Replacements in a nanobody against a bacterial PadR-family protein

The target was a bacterial transcription regulator PadR N-terminal domain-containing protein.

Target sequence: MQRLTRTTTRTLVAFLEGPGSWRYGYDLMKAADISSGTLYPLLARLTDAGWLESRWEESELPGKPRRQLYRLTATGRVQARHALERAQESWLRPPRPREA

Starting nanobody, numbered sequentially like the target: QVQLQESGGGLVQPGGSLRLSCIASGRLSGVVAMGWFRQVPGKERTFVSGISLVLGTTYYVNSVKGRFTISRDRAKNTVYLQMNSLKPEDTAVYYCAAYNVDDDSDYWGQGTQVTVSS

Predicted complex (target, then binder):
């Protein structure tokens, strides 16, 4: 089974630290320590998979761009937990044989 | 880079208890799991117990279930292994381990000797 990438792991961790909370992409970039060019394609894939839902912020001042907010769906919470649980089995293994 | 420092090993009689501690320091933001392995001379390290620092889920090898309890103090970046009802077969060097997702690397402490003998 494929190990989760750093980007996916850090992003799922950030969402699960505040389950049910709406998060701006910028806050997720900071929490997960990843760039926008890495984050937003992942958010799109997770949304397409039904793990996330998104909405625009409800009010903003004229001249400021509206920002998207993201949140785990109920399905996304379950799936993110399962993915991290599977990944955890590989996180603490005996030292691996040397690789070339 | 993650540094791990174990403590709490020693000599104890069968049926006794010890509490191991592992303090983590350094670049911890990517550390998502910590745990304990043990090694008997001439054999490979084997898993004992682990804890997810994200989900709080705990794991144990069957031979220690009901006797060992892993826990953490998030504020102190410390993981503990409470070892009760110790048996001679628990004798080993115990190593703290951490997995850092940022570099896909396992980090290890220097080990602490646990000896269970009358």
């Amino acid at each position: 089974m494929q190990r989760l990438t750093r980007t996916t792991t850090r992003t799922l961790v950030a969402f699960l630290e505040g389950p049910g909370s709406w998060r701006y992409g910028y806050d997720l970039m900071k929490a997960a320590d990843i760039s926008s060019g890495t984050l937003y394609p992942l958010l799109a894939r997770l949304t397409d998979a039904g793990w996330l839902e998104s909405r625009w912020e409800e009010s903003e001042l004229p001249g400021k761009p509206r920002r998207q907010l993201y949140r785990l769906t109920a399905t996304g919470r379950v799936q993110a937990r399962h993915a991290l649980e599977r990944a955890q089995e590989s996180w603490l293994r005996p030292p691996r044989p040397r690789e070339a | 880079q993650v540094q791990l420092q174990e403590s709490g090993g020693g000599l104890v009689q069968p049926g006794g208890s010890l509490r191991l501690s592992c303090i983590a320091s350094g670049r911890l933001s990517g550390v998502v799991a910590m745990g304990w392995f043990r090694q008997v001379p001439g054999k490979e390290r084997t898993f004992v117990s682990g804890i997810s620092l994200v989900l709080g889920t705990t794991y144990y090898v069957n031979s220690v279930k009901g006797r060992f309890t892993i826990s953490r103090d998030r504020a102190k970046n410390t993981v503990y292994l409470q070892m009760n009802s110790l048996k001679p077969e628990d004798t080993a060097v115990y190593y703290c381990a951490a997995y850092n997702v940022d570099d896909d690397s396992d980090y290890w402490g220097q080990g602490t000797q646990v000896t269970v003998s009358s």

All structures and binding effects described here were computed, and none has been measured.

The first design made the replacement L55I in the binder's CDR2, where leucine lay against the target's L84 and E85. The variant showed a loss of predicted affinity and could not be placed reliably. Isoleucine is just as hydrophobic but branches nearer the backbone, so shape probably mattered. The starting nanobody remained the current lead.

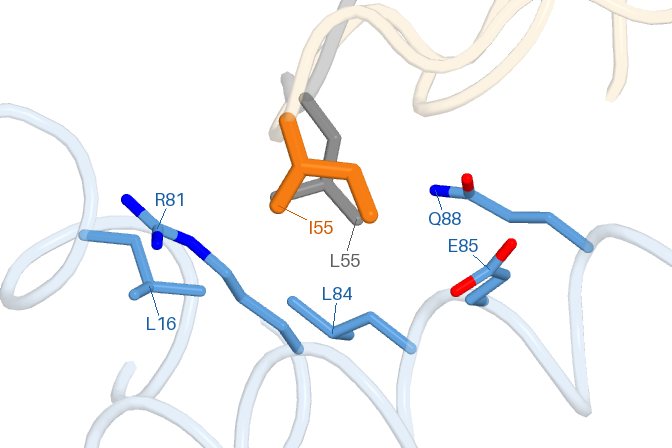
L55I is shown near target L16, R81, L84, E85 and Q88, with the old side chain gray, the new one orange and the target's residues blue. These views use one predicted model apiece and draw its polar contacts as dashes; only those that persist from model to model count as bonds in the text.

V101I changed a CDR3 valine that touched the target's T9. When it was applied, predicted binding went up. Isoleucine kept T9 and also reached R6, suggesting that one more carbon filled spare room along that helix. This became the current lead.

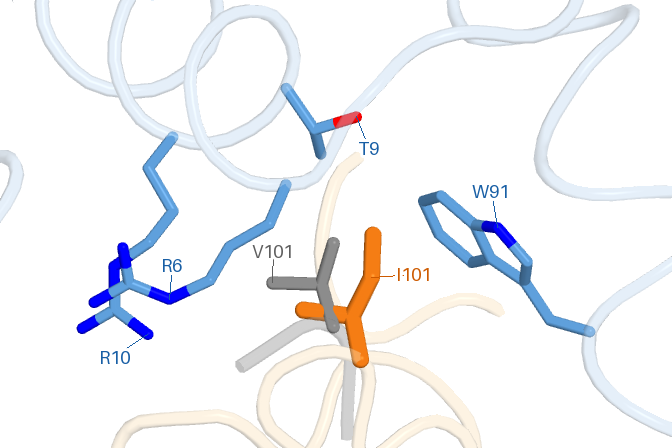
V101I is shown with target R6, T9, R10 and W91.

A33L+Y99L altered a CDR1 alanine touching the target's W91 and L92, and a CDR3 tyrosine also touching W91. With both in place, the binder was predicted to underperform the current lead. No dependable pose emerged. Crowding at 33 or loss of the aromatic ring at 99 could have been responsible, and neither replacement was kept.

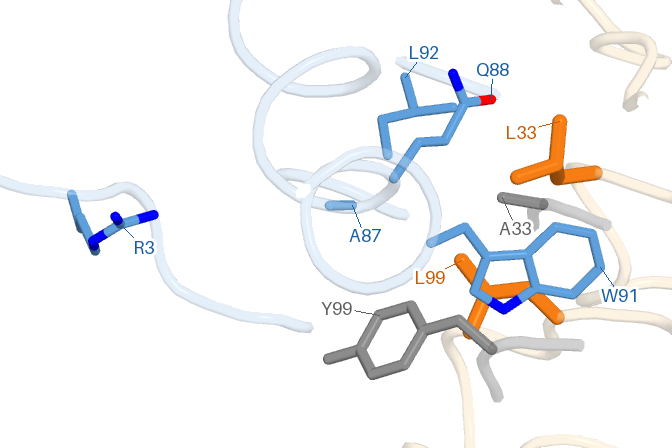
A33L+Y99L is shown with target R3, A87, Q88, W91 and L92.

D102N+D106V replaced two CDR3 aspartates, the first salt-bridged to the target's R6 and R10, the second only grazing P95. For predicted binding, the pair was beneficial. N102 hydrogen-bonded to R10 and the A31 backbone and lay against A32 and D33, while V106 found no stable partner. The binder's S29, V32 and V54 gained contacts, though S52 and I101 each lost one. A neutral amide may sit more comfortably than a carboxylate beside the target's D33, but the credit could not be divided. Both entered the current lead.

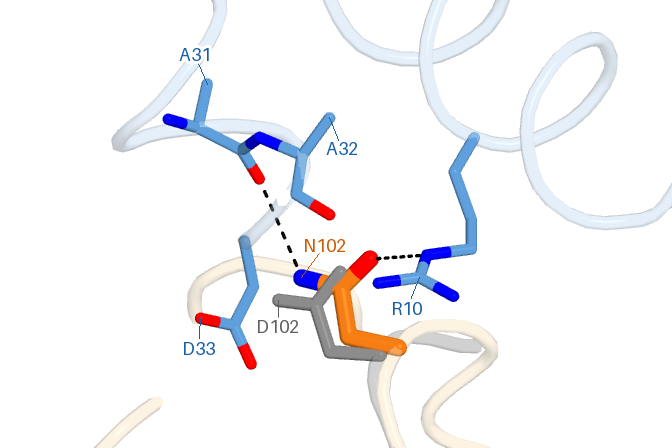
D102N is shown with target R10, A31, A32 and D33, the old binder laid onto the new pose.

Y99M+N102Y changed the tyrosine against the target's W91 and the asparagine bonded to R10 and A31. The predicted outcome was a large loss of affinity. M99 touched Q88 and W91, and Y102 kept the A31 bond but lost the one to R10. The pose shifted, moving the binder's V32 and V54 onto the target's L84. The bulkier ring at 102 may have forced this, though methionine could have contributed. Both were dropped.

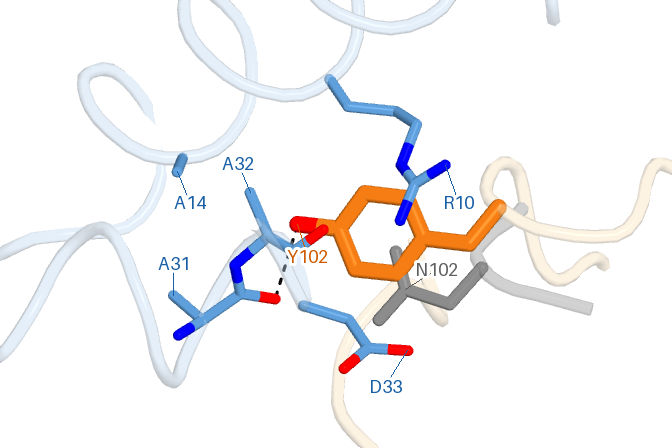
N102Y is shown with target R10, A14, A31, A32 and D33.

I101D+N102K again replaced that asparagine, along with the isoleucine now resting on the target's T9, R10 and W91. Predicted binding fell sharply, and no credible complex formed. A charge in a hydrophobic slot and a lysine near the target's arginines were both plausible liabilities. The current lead stood.

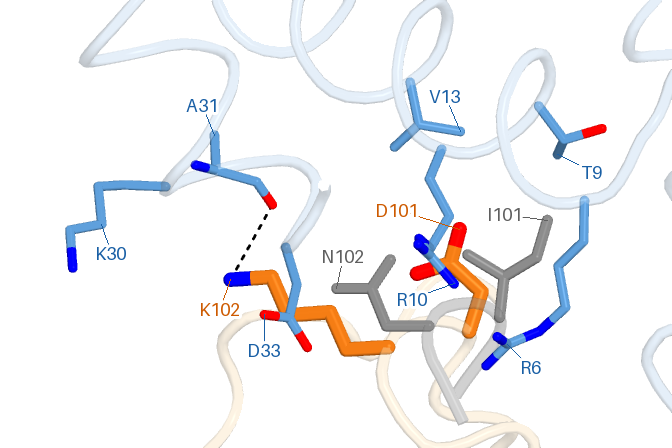
I101D+N102K is shown with target R6, T9, R10, V13, K30, A31 and D33.

I101S changed only the residue against the target's T9, R10 and W91. This variant suffered a large loss of predicted affinity, leaving its position on the target uncertain. Small, polar serine presumably could not supply the hydrophobic surface of valine or isoleucine. I101 stayed.

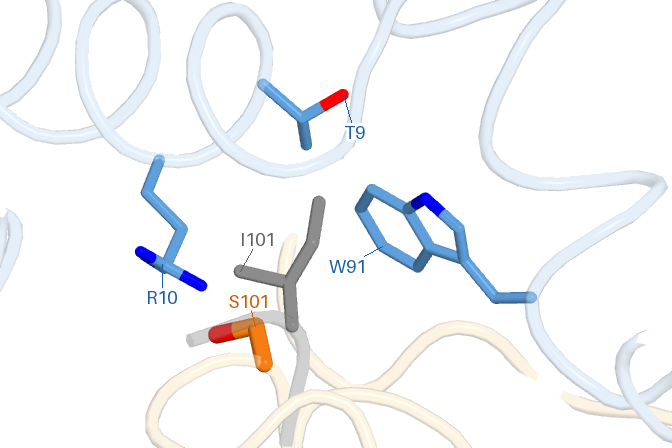
I101S is shown with target T9, R10 and W91.

V54I+T57N altered two CDR2 residues, a valine touching the target's V13, L16 and W91 and a threonine hydrogen-bonded to Q88. With these applied, predicted binding stayed about flat. I54 kept the same partners, N57 touched Q88 without the bond, and the binder's G30 gained a backbone hydrogen bond to the target's E17. The changes were either mild or offsetting, and neither was adopted.

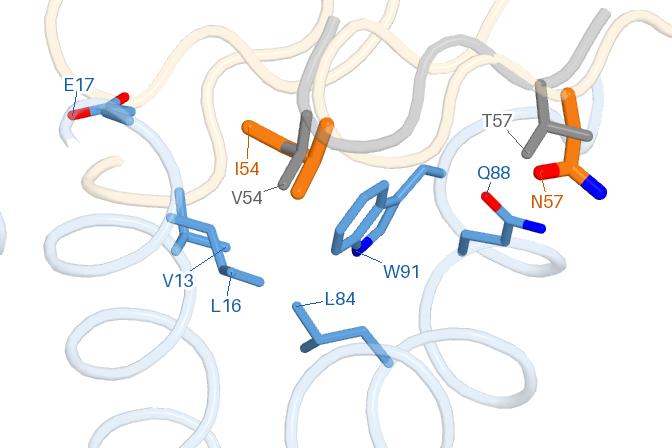
V54I+T57N is shown with target V13, L16, E17, L84, Q88 and W91.

A33L+I101W enlarged the alanine against the target's W91 and L92 and the isoleucine against T9, R10 and W91. With both in place, the binder fell far below the current lead in predicted binding and had no trustworthy pose. Two larger side chains may have crowded W91, although neither was tested alone. Both were discarded.

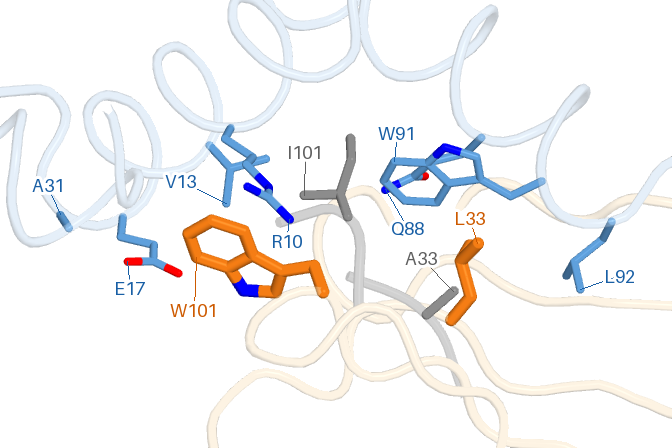
A33L+I101W is shown with target R10, V13, E17, A31, Q88, W91 and L92.

G30M added a side chain in CDR1, where glycine only brushed the target's E17 and A31. As far as predicted binding went, it was beneficial. Methionine lay across R10, V13, A14 and A31, and its backbone hydrogen-bonded to E17. The flexible, nonpolar chain probably covered a patch that glycine had left open, outweighing the loss of the binder's S29 bond to the target's A31. This became the current lead.

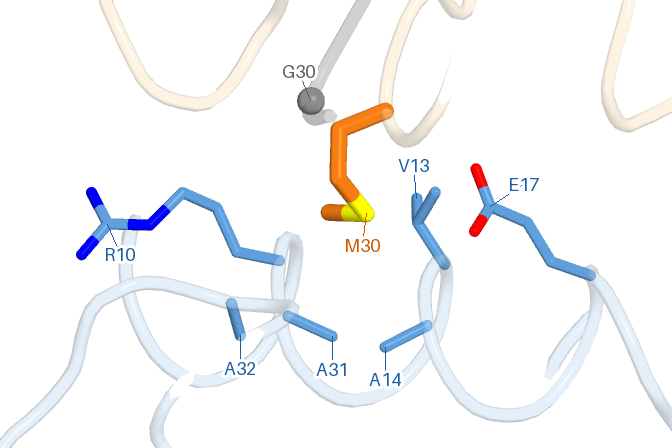
G30M is shown with target R10, V13, A14, E17, A31 and A32.

M30P+Y59Q replaced that methionine and a CDR2 tyrosine hydrogen-bonded to the target's Q88. The prediction was a large loss of affinity. P30 made no lasting contact, Q59 touched L92 without the Q88 bond, and the pose shifted, again bringing the binder's V32 and V54 to the target's L84. Proline lacks both methionine's reach and a backbone NH, but either replacement could have done the damage. Neither was kept.

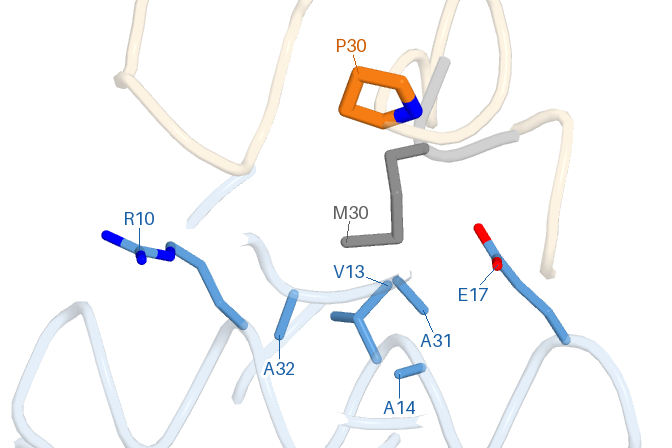
M30P is shown with target R10, V13, A14, E17, A31 and A32.

S29L changed a CDR1 serine that now hydrogen-bonded to the target's E17. Predicted binding stayed about where it was. Leucine touched A31 instead, apparently trading a polar contact for a nonpolar one of similar worth. The current lead kept serine.

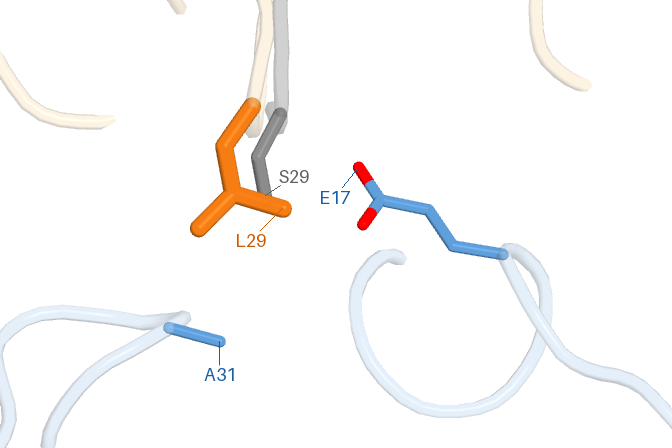
S29L is shown with target E17 and A31.

V54T+N102H replaced the valine against the target's V13, L16 and W91 and the asparagine bonded to R6, R10 and A31. The variant lost a great deal of predicted affinity. T54 retained only L16, while H102 kept the backbone bond to R6 but exchanged R10 and A31 for D33. Both a hydroxyl in a nonpolar patch and a rearranged bond network were plausible causes. The pair was dropped.

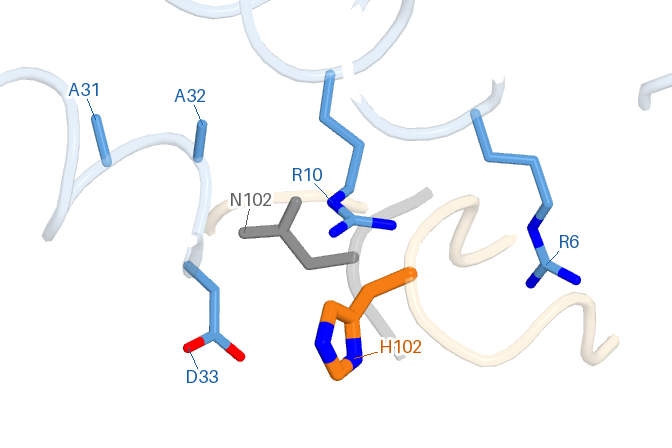
N102H is shown with target R6, R10, A31, A32 and D33.

V54S changed that valine alone, which besides its nonpolar contacts made a backbone hydrogen bond to the target's R81. When it was applied, predicted binding dropped steeply. Serine only skimmed V13, R81 and W91, and the binder's N102 lost its hold on the target's A31 and A32. Together with the isoleucine and threonine designs, this suggested that 54 needed hydrophobic bulk. Valine stayed.

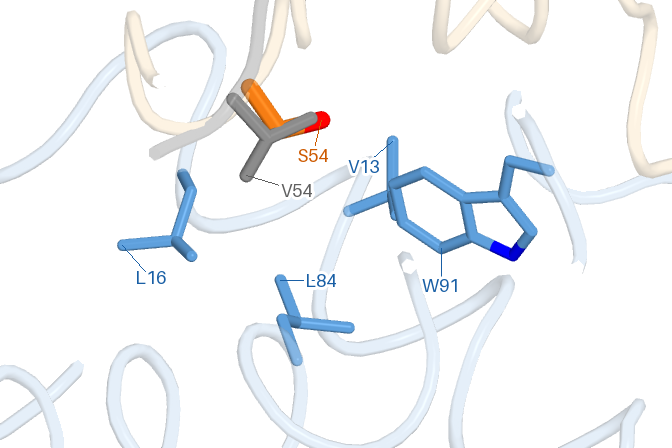
V54S is shown with target V13, L16, L84 and W91.

V32I+Y99L altered a CDR1 valine touching the target's V13 and W91 and the tyrosine touching W91 and L92. With these in place, the binder was expected to underperform the current lead by a wide margin. It could not be positioned convincingly, so contacts offered no explanation. Every design lacking Y99 had fared worse, but each carried a second replacement. Neither was retained.

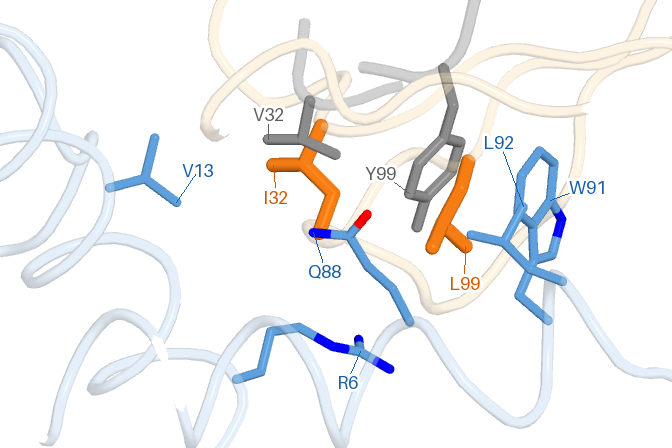
V32I+Y99L is shown with target R6, V13, Q88, W91 and L92.

A33I+V106T changed the alanine against the target's W91 and L92 and the valine that by now touched L92. For predicted binding, the combination was beneficial. I33 contacted Q88 and W91, and T106 both touched and hydrogen-bonded to W91. The pose shifted, bringing the binder's framework F37 onto W91 and its V32 and V54 onto L84. Similar contacts had appeared in poorer designs, so the gain more likely came from how the new pair enclosed the tryptophan. Both joined the current lead.

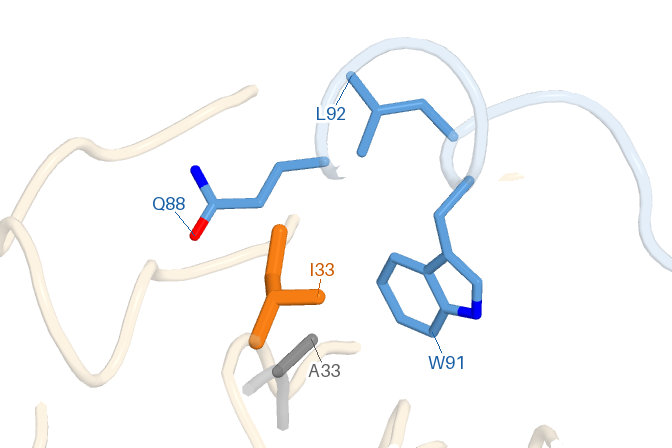
A33I is shown with target Q88, W91 and L92.

I51R replaced a CDR2 isoleucine that had no persistent contact with the target. The predicted outcome was essentially unchanged affinity. Arginine found no partner either, which probably explained the indifference, and it was not carried forward.

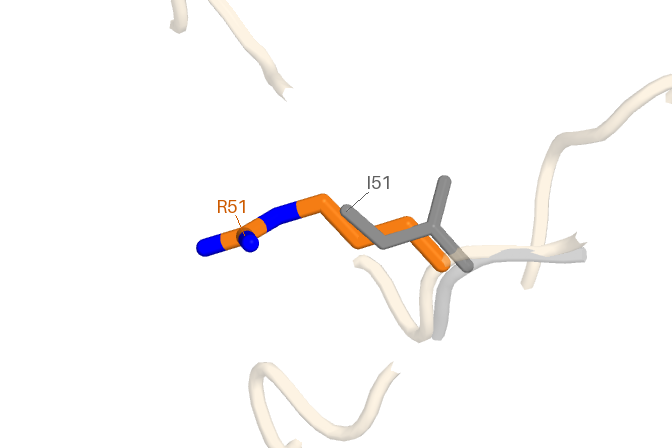
I51R is shown, with no target residue close enough to be drawn.

V32L lengthened the valine now resting on the target's L84. Predicted binding went down sharply. Leucine touched V13 and Q88 instead, and the pose shifted, costing the binder's Y59 its contacts with Q88 and E89, and M30 its contact with A14, despite some gains elsewhere. The site seemed too tight for more than valine, in keeping with the earlier V32I design. The current lead stood.

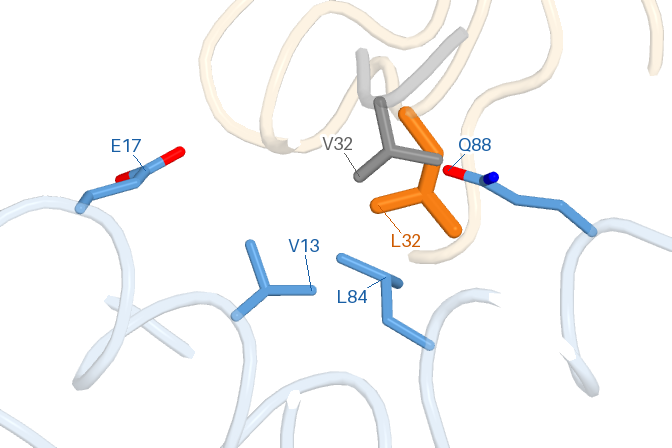
V32L is shown with target V13, E17, L84 and Q88.

T106L replaced the threonine that touched and hydrogen-bonded to the target's W91. This variant showed a large loss of predicted affinity. Leucine merely grazed L92 and P95, while the binder's F37 left W91, I33 left Q88, and V32 returned to V13 and W91. The small hydroxyl-bearing side chain had probably helped hold the newer pose, and threonine was kept.

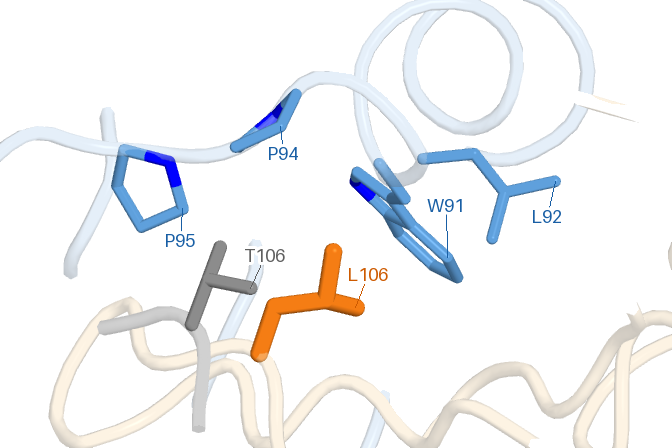
T106L is shown with target W91, L92, P94 and P95.

The best design overall was therefore the one reached with A33I+V106T, carrying G30M+A33I+V101I+D102N+D106T relative to the start. It was predicted to bind far better than the starting nanobody, with a confidently modelled interface.

Final sequence: QVQLQESGGGLVQPGGSLRLSCIASGRLSMVVIMGWFRQVPGKERTFVSGISLVLGTTYYVNSVKGRFTISRDRAKNTVYLQMNSLKPEDTAVYYCAAYNINDDSTYWGQGTQVTVSS

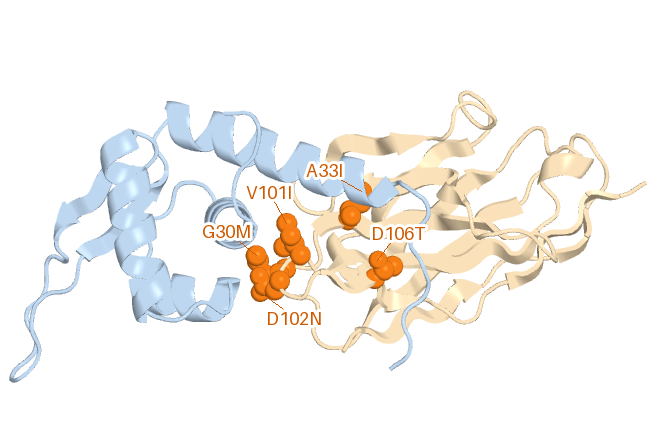
The whole final complex is shown with the target pale blue, the binder pale orange and the side chains that differ from the start as orange spheres.

The predictions favored a binder that surrounded the target's W91, using I33, F37, A97, Y99 and a small hydrogen-bonding threonine at 106. Along the same target helix, they favored compact hydrophobic residues around L84, namely valine at binder positions 32 and 54 and leucine at 55, while S52 and Y59 hydrogen-bonded to the target's Q88. On the target's N-terminal helix, they favored a long nonpolar side chain at binder position 30, across R10, V13, A14 and E17, and a medium aliphatic one at 101. The binder's D104 supplied a salt bridge to the target's R6, and a neutral asparagine at 102 bonded to the target's A31 backbone, though replacements at 102 were never tested alone.

The clearest things to avoid, by these predictions, were serine at binder positions 54 or 101, leucine at 32 or 106, and isoleucine at 55. Leucine at 33, proline at 30, loss of the tyrosines at 59 or 99, and large residues at 101 or 102 were suspect only from paired replacements. Positions 29 and 51 tolerated the replacements tried without a predicted gain.